The target is the Activator of Hsp90 ATPase homologue 1/2-like C-terminal domain-containing protein from bacteria.

Target sequence: MNDYSQSLVLAAPPTRAYAALTTAAGLRGWWTQGCDVDTHVGGSLQFRFGPHYMHMRIEALAPPAEVRWLCTAAHTDIDAFTRKDEWVGTRLAFRLTATGDGQTRLDFVHIGLVPEFECYDLCRNGWQHFLASLQQYVATGTGTPYRPAEPHPAVPIAA

Starting minibinder: SPARAIFEILKELVKAYEEGDKKRAEELIAEAKEGNRNSNLSWLATTLVFEIIGAVQEGPSLKTVRDLLEEYEAVMLKAELEYYIKHGGKAMNQ

This is the structural model for those sequences.
């Protein structure tokens, strides 16, 4: 299987990294402002990226080391895709391991997200952006989460 | 940059759509998908690539397709400006 995965070093101890994955403030800080979360095992998470959404169920929490979510509903609102719900049945697995220098190694796997999915390139590019957002958020308190569209018809000419 | 290379493909796609050249449009759609597969575009830029492809395939108004292309350009230029500022005035790799 060729599930999407990425490993990162987070400039925070595992307890702070874990909080970023398991609190509304954290999830809104790095992933999307459009989320409603019930953060216990069996709890429901709803994430919105404009017209796109996914709903998760928390399958496992092992503080401060492990978070796993099952995707139970999804909609990628792109007309070019013939399947708009490919995330359903996939899982997000976050494993956090303390390093010897007060930081955290994050090992992330999107179990079931494979290159054969129509959404793979979109989701791969999304994970690259949002996992970098998580890294920035835990280091600085500020990420780059999804915000409602901010159309910029022209880039400023002078910087 | 990969985003700029894909922008050129998308401009040609919109032109082929304007001219009603369905065969050329299909070729350009395949090129855009391949370019995106082989690149690390932002999530927003990738979304717009597929929204433009969908708009061309579904046949909405030419204004809609042109508006999406303008959004792609804005996202691309913002990324290039942010790179320029971050890297002491060096242009993003084309």
């Amino acid at each position: 299987m060729n599930d999407y995965s990425q490993s990162l070093v987070l400039a925070a101890p595992p307890t702070r990294a874990y909080a970023a994955l398991t609190t509304a403030a954290g999830l809104r800080g790095w992933w999307t402002q459009g989320c409603d979360v019930d953060t216990h095992v069996g709890g429901s998470l709803q994430f919105r990226f404009g017209p796109h959404y996914m709903h998760m169920r928390i399958e496992a929490l092992a503080p401060p080391a492990e978070v796993r979510w099952l995707c139970t509903a999804a909609h990628t609102d792109i007309d070019a895709f013939t399947r708009k719900d490919e995330w359903v049945g996939t899982r997000l697995a976050f494993r956090l391991t303390a390093t010897g220098d007060g930081q955290t190694r994050l090992d992330f796997v999107h179990i079931g997200l494979v290159p054969e999915f129509e959404c793979y390139d979109l989701c791969r590019n999304g994970w690259q952006h949002f996992l970098a957002s998580l890294q920035q958020y835990v280091a600085t308190g500020t990420g780059t989460p999804y915000r409602p569209a901010e159309p910029h018809p022209a880039v400023p000419i002078a910087a | 940059s990969p985003a700029r290379a894909i922008f050129e493909i998308l401009k040609e796609l919109v032109k082929a759509y304007e001219e009603g050249d369905k065969k050329r449009a299909e070729e350009l759609i395949a090129e855009a998908k391949e370019g995106n597969r082989n690149s690390n575009l932002s999530w927003l830029a990738t979304t717009l690539v597929f929204e433009i492809i969908g708009a061309v395939q579904e046949g909405p108004s030419l204004k809609t397709v042109r508006d999406l292309l303008e959004e792609y350009e804005a996202v691309m230029l913002k990324a290039e400006l942010e790179y320029y500022i971050k890297h002491g005035g060096k242009a993003m790799n084309q």

Every structure and every effect on binding described here is a computational prediction, not a measurement.

## Variant 1: G54R

G54R puts an arginine on binder helix 3, where Gly54 only grazes the target's loop residues Asp79 and Ala80. Predicted affinity is lower than for the starting design, and the variant has no reliable pose. A positive charge might seem to suit Asp79, but the helix probably lies too close to this loop to fit a long side chain.

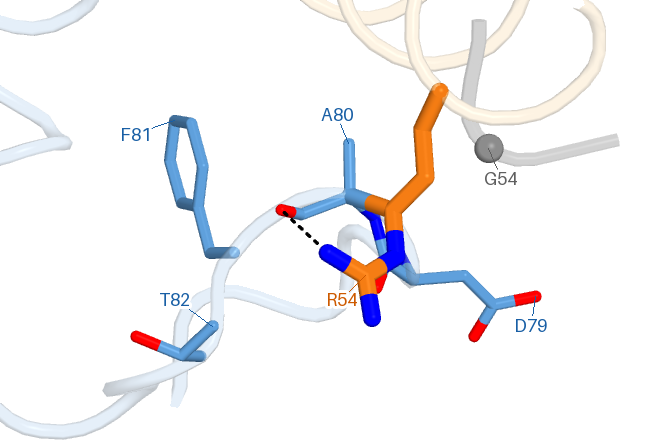
G54R near target Asp79, Ala80, Phe81 and Thr82, with the old side chain gray, the new one orange and the target's residues blue. The close-ups each come from a single predicted structure, whose polar contacts are dashed; the text follows the consensus of the predictions, so the two can differ.

## Variant 2: F50V

Binder Phe50, a turn earlier on helix 3, rests against target Ile78 and Phe81, and F50V trades its ring for a small branched group. The result is lower predicted affinity. The complex is too uncertain to read contacts from, though valine presumably cannot reach as far into this hydrophobic patch.

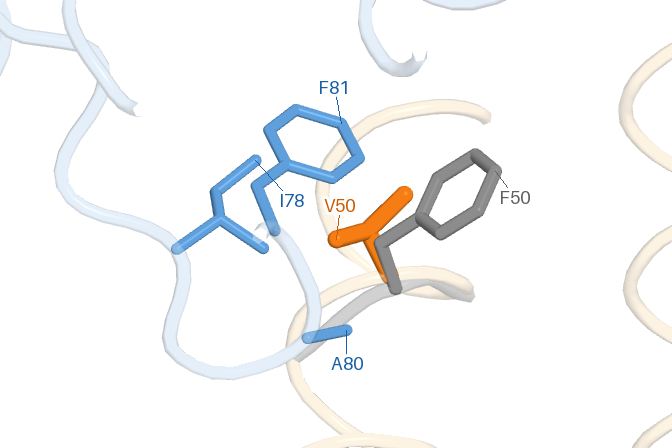
F50V laid onto the earlier design's pose, with target Ile78, Ala80 and Phe81.

## Variant 3: N40D

N40D turns an amide into an acid in the binder loop between helices 2 and 3, where Asn40 hydrogen-bonds to target Gln128. Predicted affinity is about the same, so the start remains the running best. Asp40 merely brushes target Arg124, Asn125 and Gln128, which suggests that the lost hydrogen bond is worth little.

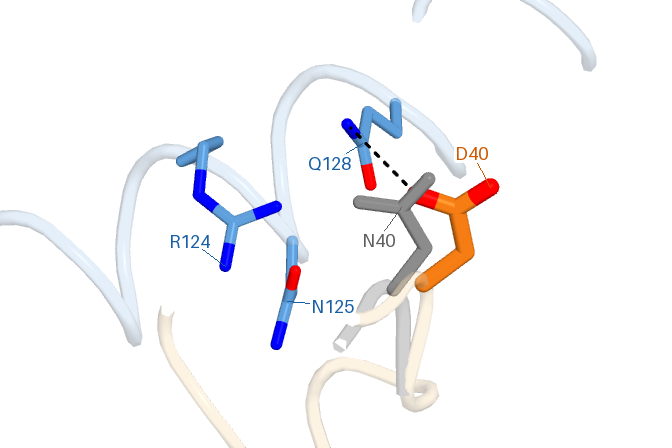
N40D beside target Arg124, Asn125 and Gln128.

## Variant 4: L41H

In the same binder loop, L41H replaces Leu41, whose backbone hydrogen-bonds to target Asn125. Predicted affinity comes out lower, with no dependable placement of the binder. Histidine has the same backbone groups, so the bond alone does not explain the loss; the side chain may help shape the loop.

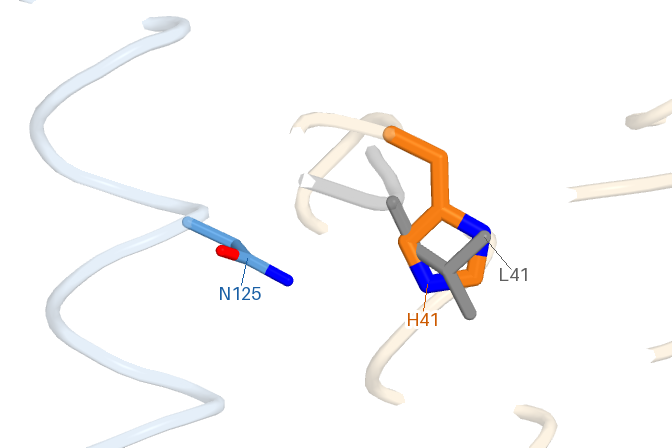
L41H with target Asn125.

## Variant 5: L41N

L41N swaps the same leucine, with its backbone bond to target Asn125, for a short polar residue. This variant has lower predicted affinity than the running best, and its pose is unresolved. Asparagine branches much as leucine does, so shape alone is apparently not enough.

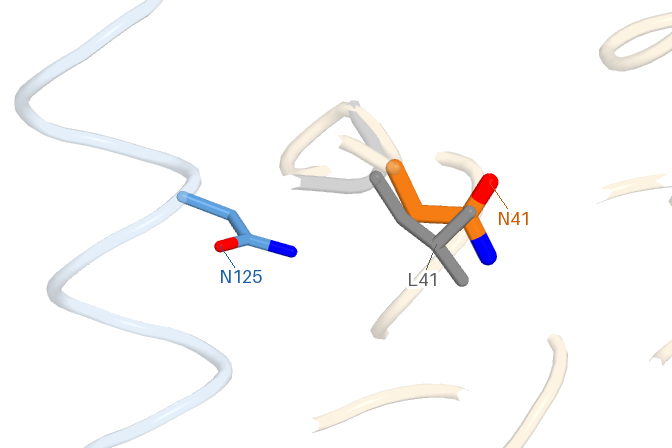
L41N with target Asn125.

## Variant 6: L41K

With L41K, the binder residue whose backbone meets target Asn125 becomes long and positively charged. Predicted affinity is essentially unchanged, and the edit is not kept. Lys41 lightly touches target Asn125 and Gln128. The backbones of binder Asn36 and Ser39 let go of target Arg124, binder Asn40 exchanges its bond to Gln128 for a backbone bond to Asn125, and binder Trp43 settles against Asn125. These shifts may cancel out, and lysine's aliphatic stem may stand in for leucine better than histidine or asparagine can.

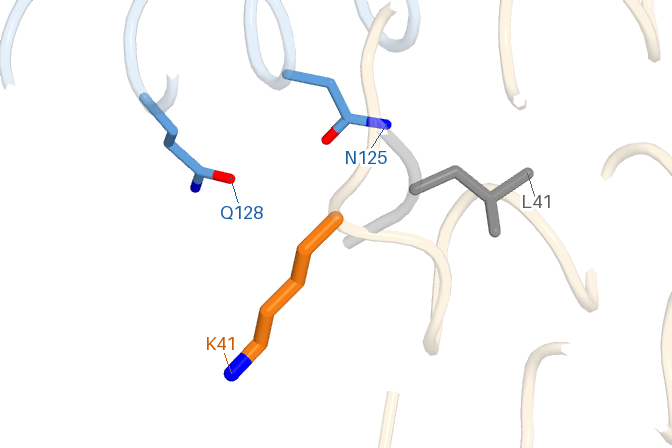
L41K near target Asn125 and Gln128.

## Variant 7: N36D

Asn36, on binder helix 2, hydrogen-bonds through its backbone to target Arg124, and N36D gives it a negative charge with little change in size. Predicted affinity drops. There is no trustworthy pose, but repulsion from nearby target Asp121 is a plausible cause.

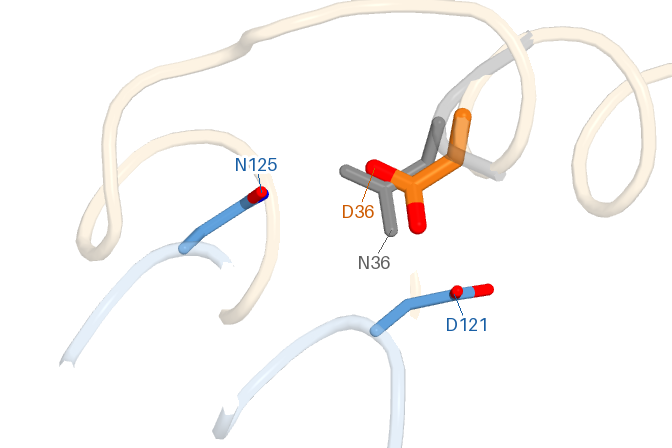
N36D near target Asp121 and Asn125.

## Variant 8: E51W

E51W places a bulky indole on binder helix 3, where Glu51 makes only glancing contact with target Ile78. Against the running best, predicted affinity is lower. The binding geometry is uncertain, so I cannot tell whether the ring crowds the target or the glutamate is missed.

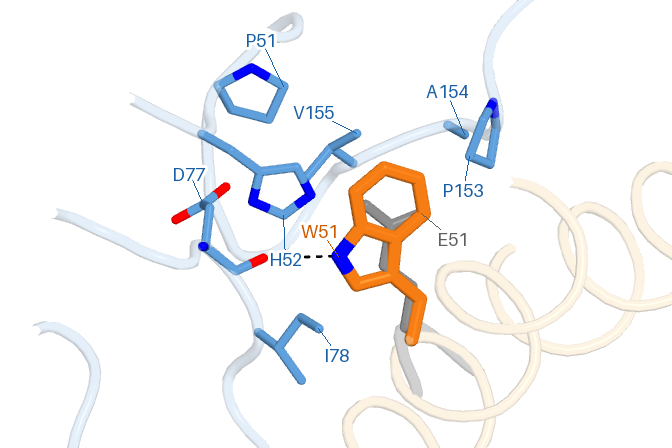
E51W with target Pro51, His52, Asp77, Ile78, Pro153, Ala154 and Val155.

## Variant 9: G54K

G54K puts lysine in place of binder Gly54, which skims target Asp79 and Ala80. It lowers predicted affinity and leaves the pose in doubt. Lysine and arginine thus behave alike, consistent with a shortage of room, although these variants do not separate size from charge.

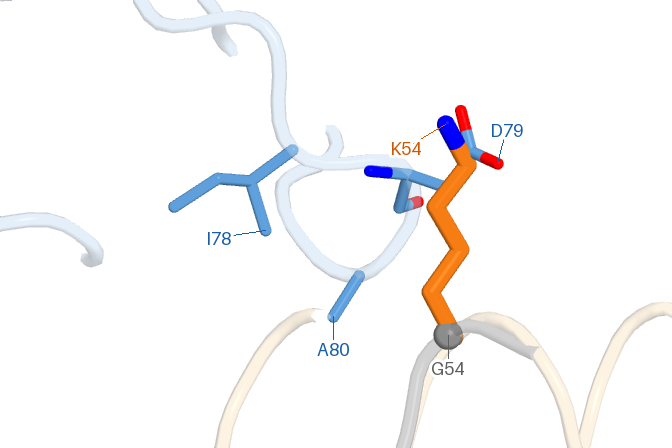
G54K laid onto the earlier design's pose, with target Ile78, Asp79 and Ala80.

## Variant 10: A30D

Binder Ala30 sits on helix 2 without any persistent target contact, and A30D makes it acidic. Predicted affinity falls, and no well-defined complex emerges. Contacts offer no explanation. Aspartate is a much poorer helix former than alanine, so the cost may lie in the binder's own fold.

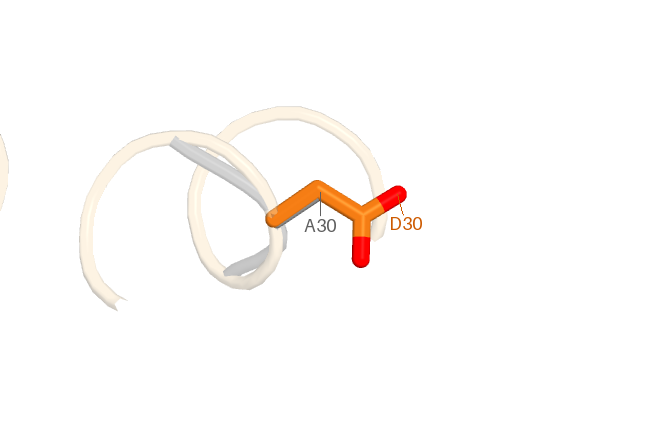
A30D laid onto the earlier design's pose, with no target residue close enough to be drawn.

## Variant 11: E58K

E58K reverses a charge on binder helix 3, where Glu58 lies against target Asp79. Predicted affinity is far higher, and this variant becomes the running best.

Lys58 itself hardly touches Asp79. Elsewhere, binder Ile53 now meets target Ala80, while binder Trp43 loses contact with target His52. The likely gain is relief from holding two carboxylates together, which may let the helix sit more comfortably against the target loop. Charges act over a distance, so this would not require a salt bridge.

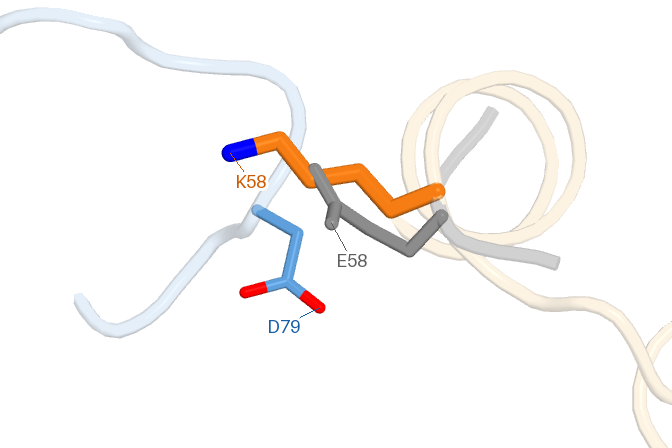
E58K beside target Asp79.

## Variant 12: K58R

K58R keeps the positive charge of binder Lys58, which is in faint contact with target Asp79, but carries it on a guanidinium group. Predicted affinity is lower than with lysine, so Lys58 stays. Yet Arg58 presses against Asp79 and forms a salt bridge with it, and the contacts do not account for the result. Pinning down the larger side chain may cost more than the bridge returns.

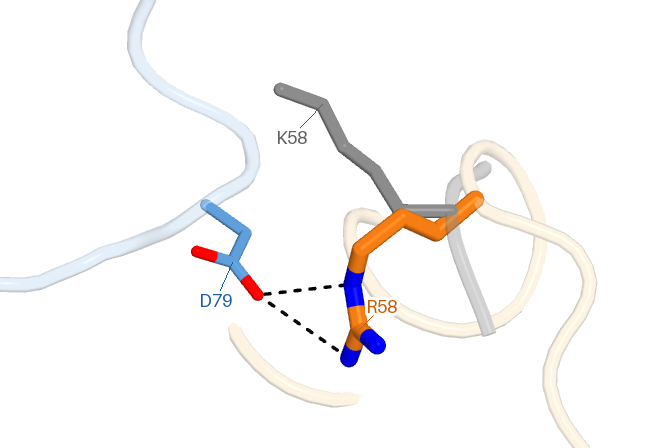
K58R beside target Asp79.

## Variant 13: W43R

Trp43, on binder helix 3, nestles among target Phe49, Leu122, Asn125, Gly126, Phe130 and Tyr146. Replacing it through W43R gives lower predicted affinity. Arg43 lies against target Gly126, His129 and Phe130 but gives up the rest of the pocket, while binder Lys58 draws closer to target Asp79. A flexible, charged side chain is probably a poor substitute for a broad indole in such aromatic surroundings.

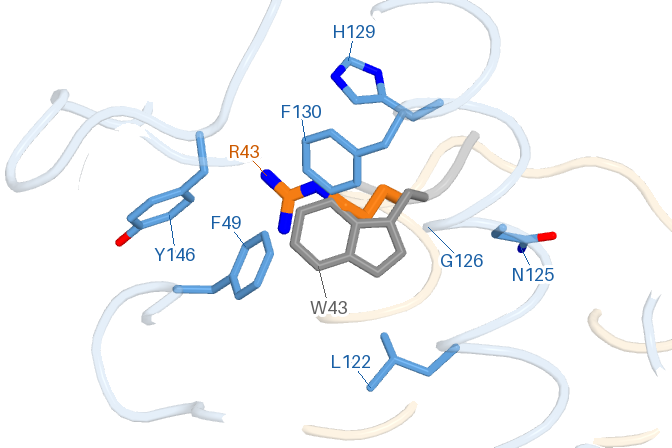
W43R among target Phe49, Leu122, Asn125, Gly126, His129, Phe130 and Tyr146.

## Variant 14: Q57I

Q57I makes a polar position on binder helix 3 hydrophobic, at a spot where Gln57 just reaches target Ala80. Predicted affinity holds about level, and Gln57 is retained. Ile57 touches Ala80 just as lightly, although binder Lys58 comes to rest on target Asp79. The position seems too peripheral for isoleucine to bury much surface.

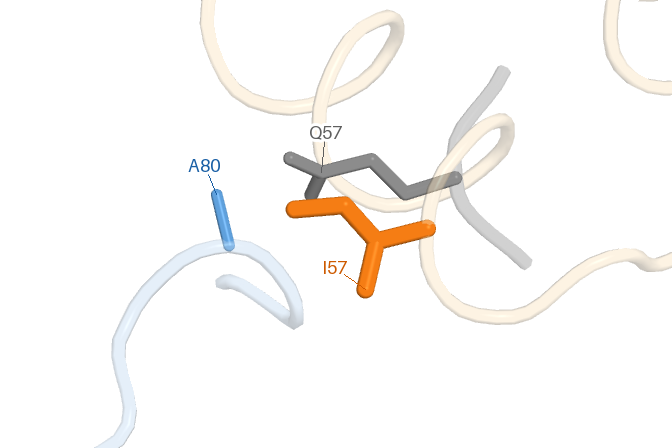
Q57I near target Ala80.

## Variant 15: R37D

R37D reverses the charge of Arg37 on binder helix 2. This arginine lies along target Asp121 in a salt bridge and hydrogen-bonds to the backbone of target Pro115. Its own backbone bonds to target Arg124, whose like charge is close by.

Predicted affinity is far lower, and the binder cannot be placed with confidence. Aspartate might suit Arg124, but it presumably forfeits the bond to Pro115 and turns attraction to Asp121 into repulsion.

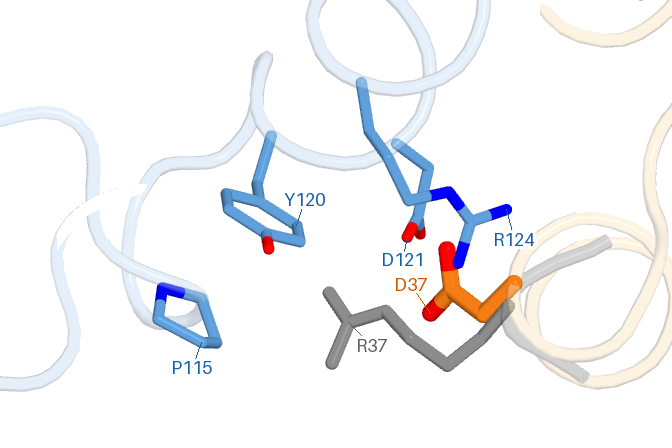
R37D laid onto the earlier design's pose, with target Pro115, Tyr120, Asp121 and Arg124.

## Variant 16: F50I

In the running best, binder Phe50 leans on target Phe81, and F50I removes the ring while keeping the position hydrophobic. A large fall in predicted affinity follows, with no reliable pose. Taken with valine, this suggests that hydrophobicity is not sufficient: both beta-branched residues lack phenylalanine's reach and flat face.

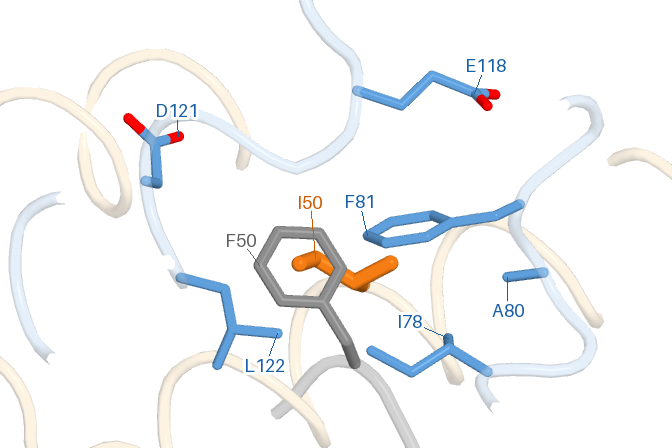
F50I with target Ile78, Ala80, Phe81, Glu118, Asp121 and Leu122.

## Variant 17: T47Y

T47Y introduces an aromatic ring on binder helix 3, where Thr47 scarcely reaches target Ile78 and Leu122. Predicted affinity is higher, and the edit joins E58K in the running best. Tyr47 packs against Ile78, and binder Lys58 now rests on target Asp79. The ring probably covers nonpolar surface that threonine leaves open. That seems a likelier cause than the lysine contact, which also appears with Q57I to no benefit.

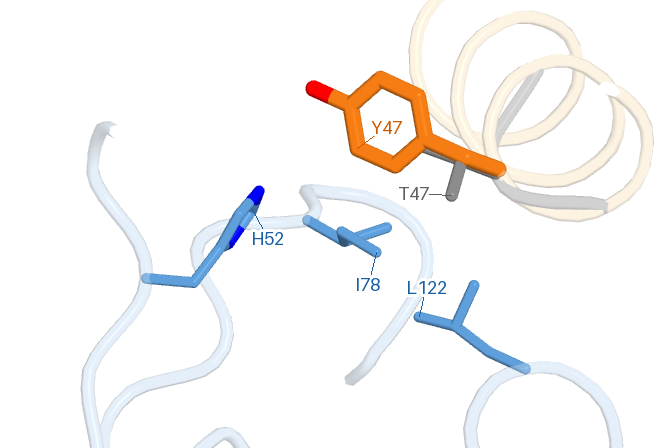
T47Y with target His52, Ile78 and Leu122.

## Variant 18: N36V

N36V puts a small hydrophobic residue on binder helix 2 in place of Asn36, whose backbone bonds to target Arg124. Predicted affinity rises, and the edit is kept. Val36 preserves that bond and adds packing against target Asp121, while binder Phe50 gains contact with target Leu122. A neutral side chain that fits against Asp121 appears to suit this spot, which would also explain why aspartate fares poorly here.

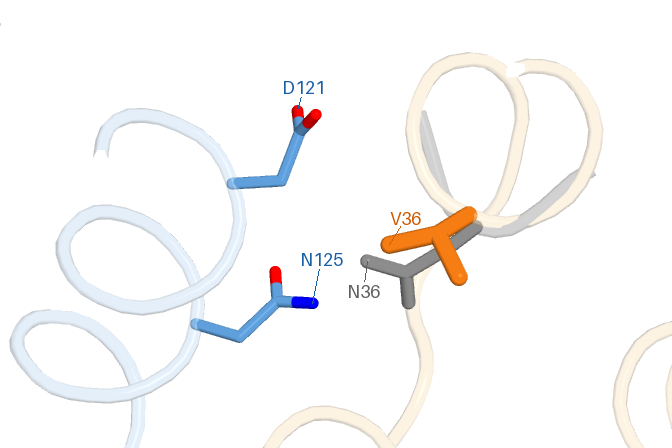
N36V near target Asp121 and Asn125.

## The design and its target

The best design overall carries N36V, T47Y and E58K, and its predicted affinity is far higher than that of the start. Its interface is modelled with confidence.

Final sequence: SPARAIFEILKELVKAYEEGDKKRAEELIAEAKEGVRNSNLSWLATYLVFEIIGAVQKGPSLKTVRDLLEEYEAVMLKAELEYYIKHGGKAMNQ

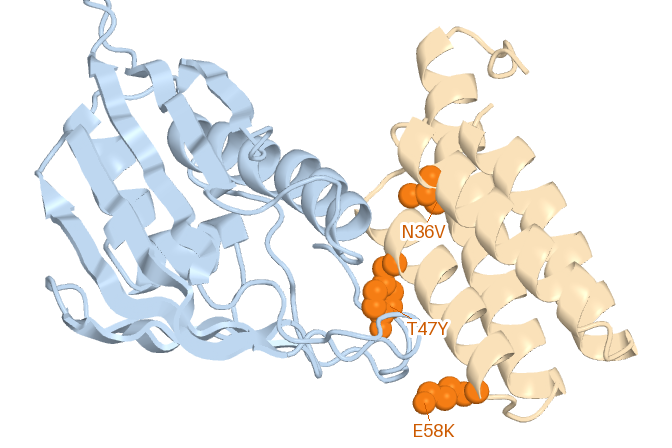
The whole final complex, with the target pale blue, the binder pale orange and the side chains that differ from the start as orange spheres.

The predictions favor a row of aromatic residues along binder helix 3. In the final model, Trp43 sits against target Phe49, Asn125, Gly126, Phe130 and Tyr146, Tyr47 covers target Ile78 and Pro156, and Phe50 meets target Phe81 and Leu122. Around them, binder Leu44 touches Pro156, binder Ile53 touches Ala80, and binder Thr46 rests on Leu122 while hydrogen-bonding to Asn125, though no variant tests these supporting residues.

On either side of that row, the predictions favor positive charge facing the target's aspartates: arginine at binder position 37 for Asp121, and lysine rather than glutamate or arginine at 58 for Asp79. Valine is preferred at 36. The backbones of binder residues 36, 37 and 39 hold target Arg124, and that of 41 holds target Asn125. Binder position 41 accepts leucine or lysine, while 40 and 57 tolerate the substitutions tried.

The changes to avoid in the binder, as judged by predicted affinity, are aspartate at 30, 36 and especially 37, beta-branched residues at 50, arginine at 43, histidine or asparagine at 41, tryptophan at 51, and long basic side chains in place of Gly54.